Target, the UPF0223 protein from Fructilactobacillus: MAKKTDQNYAYPIVKDWSMQELIDVTEFFRNIERAYDEHGVNRQKLIDSFRRFQEINPARTEQNNLRRDFEKNSNLDIYQVLKNAQEHPKTKNIKQMD

Starting nanobody, numbered sequentially along its chain: EVQLVESGGGVVQPGGSLRLSCAASGFTLSTYAIYWYRQAAGIERELIASISTDGKPKYVDSVKGRFTISRDNSENTMYLQMNSLRAEDTGLYYCAAQDPSSGYISKLYWGQGTLVTVSS

All structures and binding outcomes here were computed, and none was measured experimentally.

## Trial 1: S106→G

The binder with S106→G was predicted to bind far less well than the starting design, which remained the template for further mutations. S106, in CDR3, had formed a backbone-to-backbone hydrogen bond with target Y11, and the mutant had no reliable pose. Glycine can make the same bond, so its extra flexibility may have unsettled the loop.

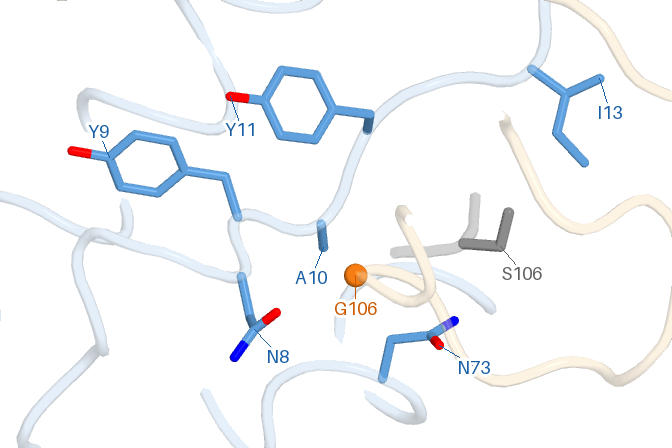
S106→G overlaid on the template's pose, with the old side chain gray, the new residue orange and target residues, including A10, Y11 and N73, blue. Here and below, any dashes link polar atoms that lie close in one sampled model; the discussion ignores those that don't recur across predictions.

## Trial 2: G103→N

In a word, the prediction for G103→N was "worse". This CDR3 glycine had only grazed target I13 and D69, and the asparagine mutant could not be placed with confidence. Such light contacts did not explain the loss, though the loop may have needed glycine's small size or backbone freedom.

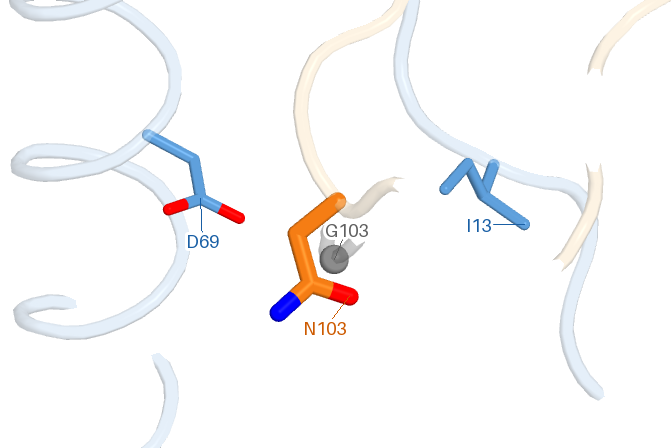
G103→N overlaid on the template's pose, beside target I13 and D69.

## Trial 3: L108→Q

L108→Q was tried, and modelled binding dropped. The CDR3 leucine had rested against target Y11, whereas glutamine gave no dependable pose. A polar amide was probably a poorer partner for the aromatic ring, and L108 stayed.

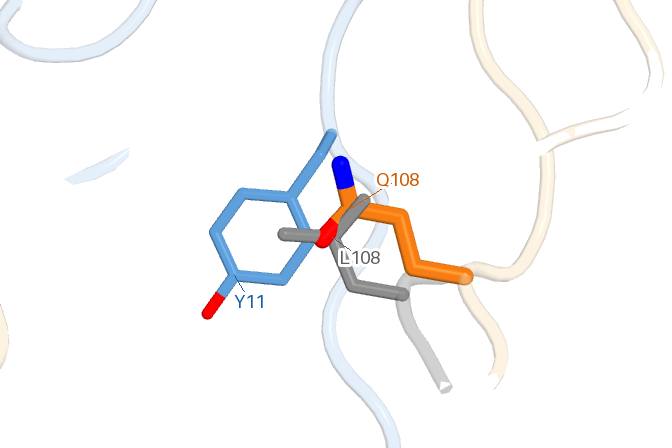
L108→Q beside target Y11.

## Trial 4: S106→K

By the computation, S106→K appeared to compromise binding severely. Serine's backbone pairing with target Y11 gave way to an uncertain pose. A long, charged side chain may have been hard to accommodate where the two backbones met.

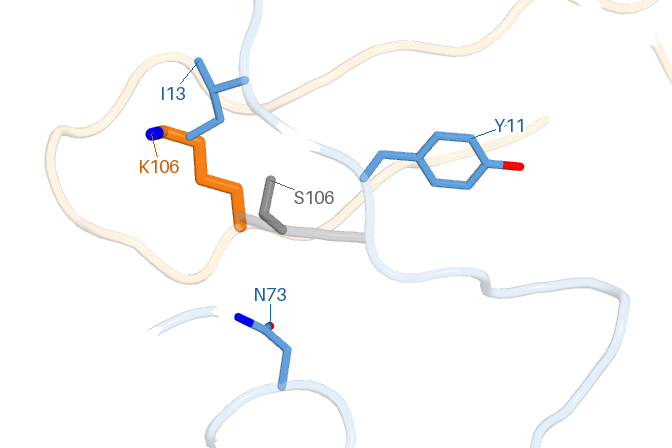
S106→K overlaid on the template's pose, near target Y11, I13 and N73.

## Trial 5: I105→V

With I105→V included, the binder was expected to outbind the template. In CDR3, I105 had nestled against target A10, Y11, F29, L66, D69 and F70, with its backbone hydrogen-bonded to target N73. Valine kept all of these contacts, while framework V60 lost its packing against target M19.

The contacts did not explain the gain. Valine is one carbon smaller but also branches at the β-carbon, so it may have fitted this largely hydrophobic pocket with less strain. This mutant became the template.

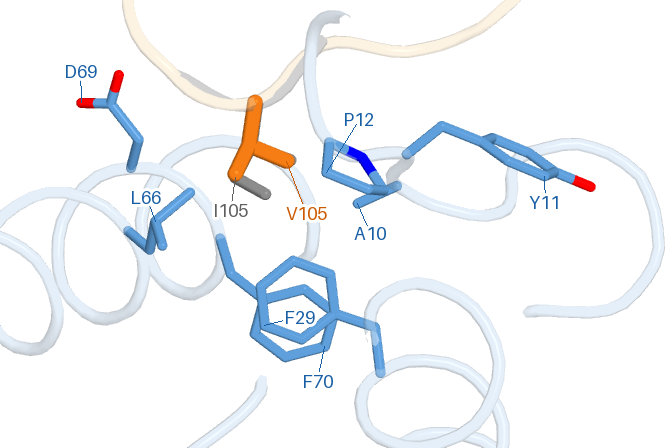
I105→V among target A10, Y11, F29, L66, D69 and F70.

## Trial 6: S106→L

S106→L was annotated as strongly reducing predicted affinity. The template's backbone had bonded to target Y11 here, but no convincing complex emerged with leucine. Since leucine is uncharged, bulk seemed a likelier problem at this position than charge alone.

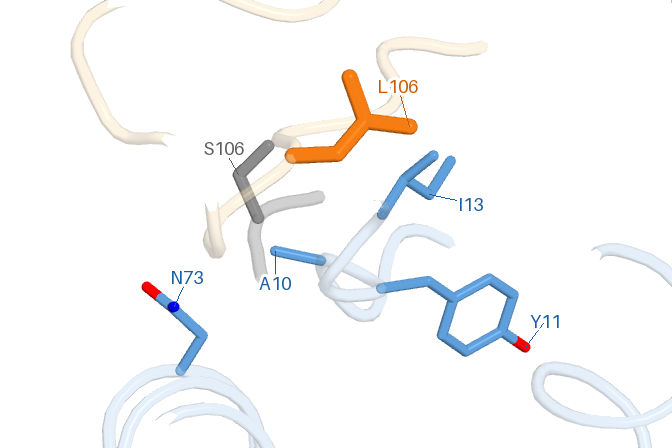
S106→L near target A10, Y11, I13 and N73.

## Trial 7: P100→W

The binder with P100→W fell far short of the template in predicted binding. The CDR3 proline had just brushed target I13, and the mutant's placement was uncertain. Losing proline's rigidity or adding a large indole ring could each have been responsible.

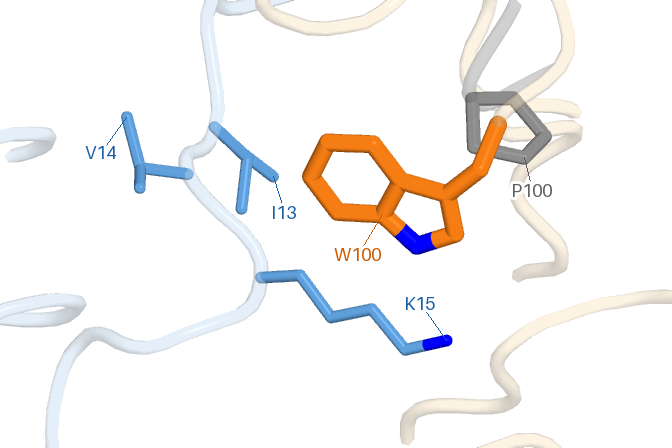
P100→W near target I13, V14 and K15.

## Trial 8: V105→D

Summed up briefly, the prediction for V105→D was "much worse". Valine had occupied the pocket lined by target F29, L66 and F70, while aspartate yielded no trustworthy pose. Burying a negative charge there, next to the target's acidic D69, was probably costly.

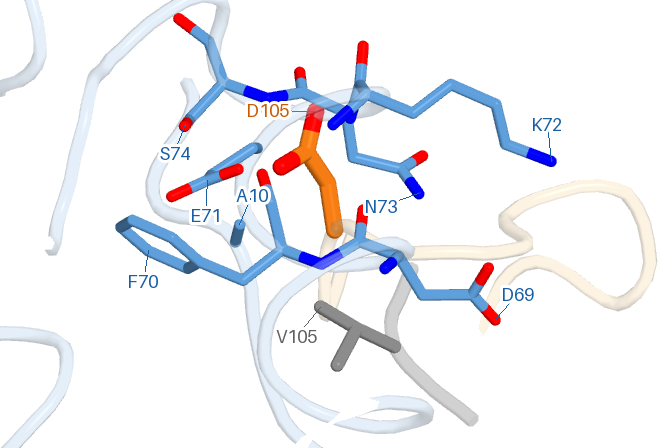
V105→D overlaid on the template's pose, near target A10, D69, F70 and N73.

## Trial 9: S106→Q

When S106→Q was tried, computed binding fell sharply. With no settled pose, the backbone bond to target Y11 could no longer be assigned. Glutamine is polar and neutral like serine, which suggested that polarity could not make up for extra length.

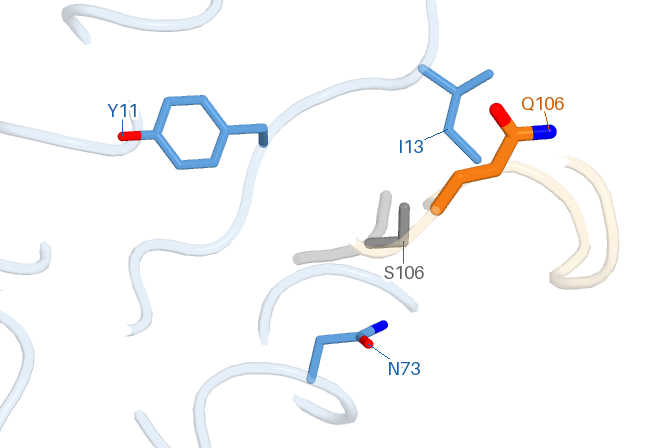
S106→Q overlaid on the template's pose, near target Y11, I13 and N73.

## Trial 10: V105→K

According to the model, V105→K appeared to weaken binding greatly. Valine had packed against target L66, D69 and F70, among others, and the lysine mutant found no clear placement. Any attraction to target D69 was presumably outweighed by putting a long, charged side chain in a mostly nonpolar pocket.

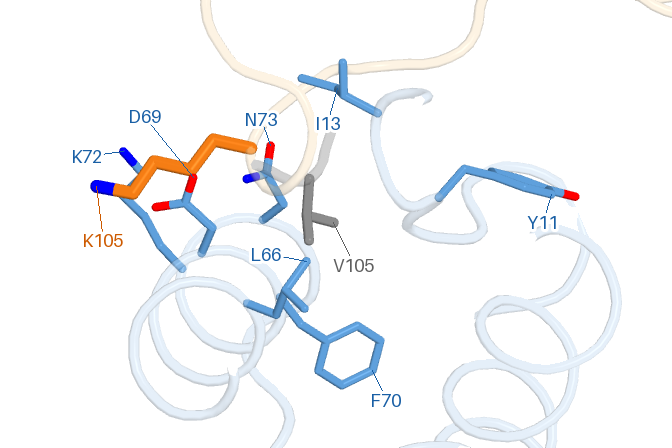
V105→K overlaid on the template's pose, near target Y11, L66, D69 and F70.

## Trial 11: Q98→I

As long as it carried Q98→I, the binder was expected to trail the template by a wide margin. Q98, in CDR3, had hydrogen-bonded to the backbone of target Y11 and P12 and leaned against target I13. The mutant lacked a reliable pose, plausibly because isoleucine's side chain can pack but cannot form hydrogen bonds.

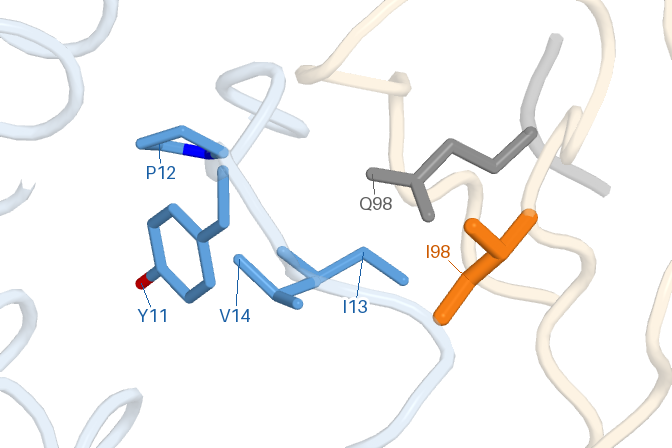
Q98→I beside target Y11, P12, I13 and V14.

## Trial 12: Y104→F

The annotation for Y104→F was a large loss of predicted affinity. This CDR3 tyrosine had lain against target N65, L66 and D69 and hydrogen-bonded to N65, while its backbone bonded to target I13 and D69. The mutant could not be positioned with any certainty. Phenylalanine lacks only the hydroxyl, which pointed to the bond with target N65 as important.

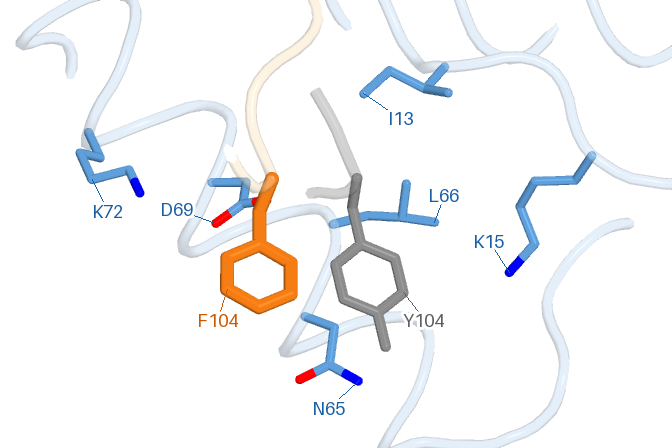
Y104→F overlaid on the template's pose, near target I13, N65, L66 and D69.

## Trial 13: G103→Y

The binder with G103→Y was predicted to underperform the template badly. Glycine had made only glancing contact with target I13 and D69, and tyrosine left the pose unresolved. Its ring may have crowded those residues or distorted the loop just before binder Y104.

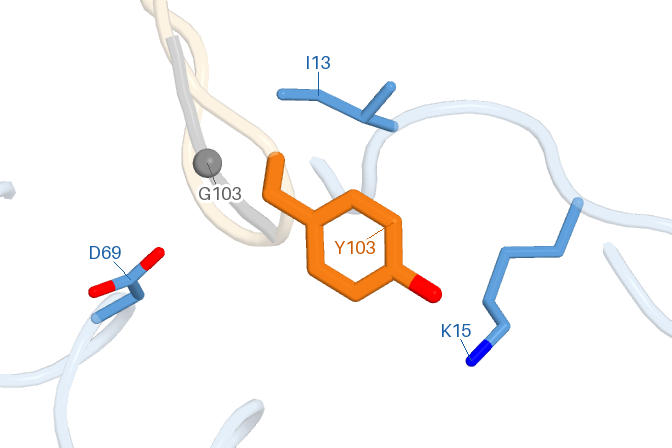
G103→Y overlaid on the template's pose, near target I13, K15 and D69.

## Trial 14: G103→M

The computed verdict on G103→M was, in short, "far worse". Glycine's faint contacts with target I13 and D69 were replaced by no well-defined arrangement. Both methionine and tyrosine cost more than the smaller asparagine had, consistent with limited room at this position.

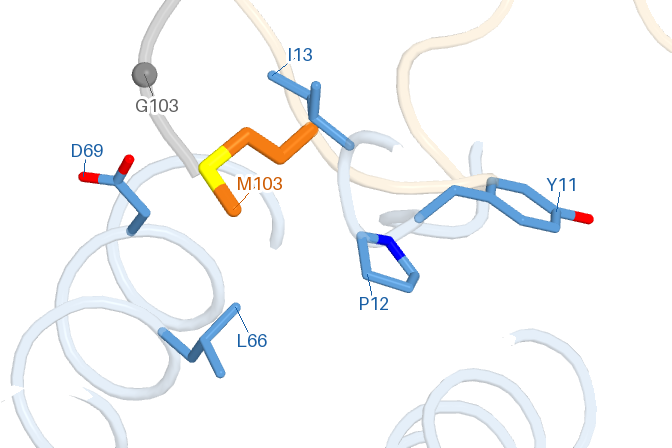
G103→M overlaid on the template's pose, near target Y11, I13, L66 and D69.

## Trial 15: S50→L

S50→L was tried, and modelled binding rose sharply. The CDR2 serine had scarcely reached target M19, whereas leucine packed against it. The larger, nonpolar side chain probably covered the methionine better.

Elsewhere, framework R45 gained packing and a salt bridge with target D6, and framework W110 gained a hydrogen bond to that residue's backbone. These may have reflected a small shift in how the binder sat. The mutant, which also carried I105→V, became the template.

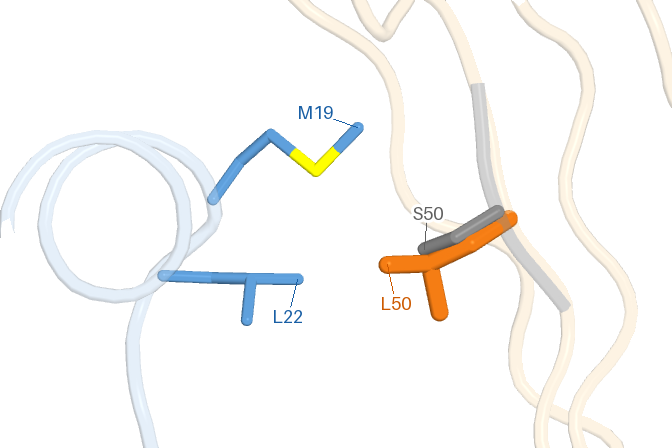
S50→L beside target M19 and L22.

## Trial 16: V105→L

In the computation, V105→L appeared to impair binding heavily. In this template, valine had contacted target A10, F29, L66, D69 and F70, with its backbone bonded to target D69 and N73. Leucine gave no credible pose, although its isomer isoleucine had fitted. Branching one carbon farther from the backbone probably suited the pocket or the loop poorly, and V105 was kept.

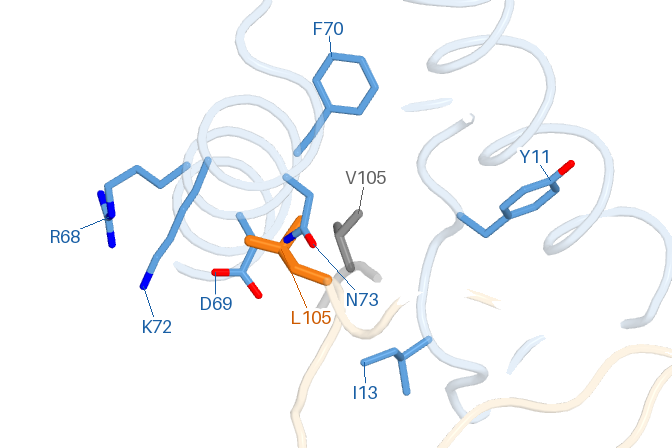
V105→L overlaid on the template's pose, near target Y11, D69, F70 and N73.

## The resulting design

The best design carried S50→L and I105→V. It had a confidently modelled interface and was predicted to bind far better than the starting nanobody.

Its sequence: EVQLVESGGGVVQPGGSLRLSCAASGFTLSTYAIYWYRQAAGIERELIALISTDGKPKYVDSVKGRFTISRDNSENTMYLQMNSLRAEDTGLYYCAAQDPSSGYVSKLYWGQGTLVTVSS

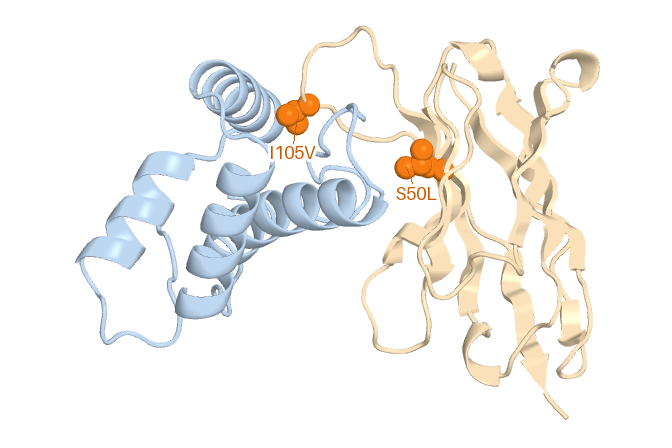
The whole complex, with the target pale blue, the binder pale orange and the side chains from S50→L and I105→V as orange spheres.

## What the target wanted from a binder

The predictions favored a CDR3 that paired its backbone with the target loop at Y11 and I13 while packing against the helix bearing target N65, L66, D69 and F70. Binder position 105 needed a compact, β-branched hydrophobic residue, with valine ahead of isoleucine. Around it, the predictions preferred glycine at 103, tyrosine with its hydroxyl at 104 and serine at 106. They also favored keeping the binder's hydrogen-bonding Q98, rigid P100 and nonpolar L108, although each was compared with only one alternative.

Outside CDR3, the largest predicted gain came from a hydrophobic leucine at binder position 50, which joined binder L47 and V60 around target M19 in the final model. That model also had salt bridges from binder E44 to target R34 and from binder R45 to target D6, with binder K58 and W110 bonding to the target's backbone. Apart from position 50, these sites were not tested by mutation.

The predictions argued against charge or leucine at binder position 105, added bulk at 103, and either glycine or a larger side chain at 106. They likewise disfavored removing the hydrogen-bonding groups at 98 and 104, or placing tryptophan at 100 or glutamine at 108.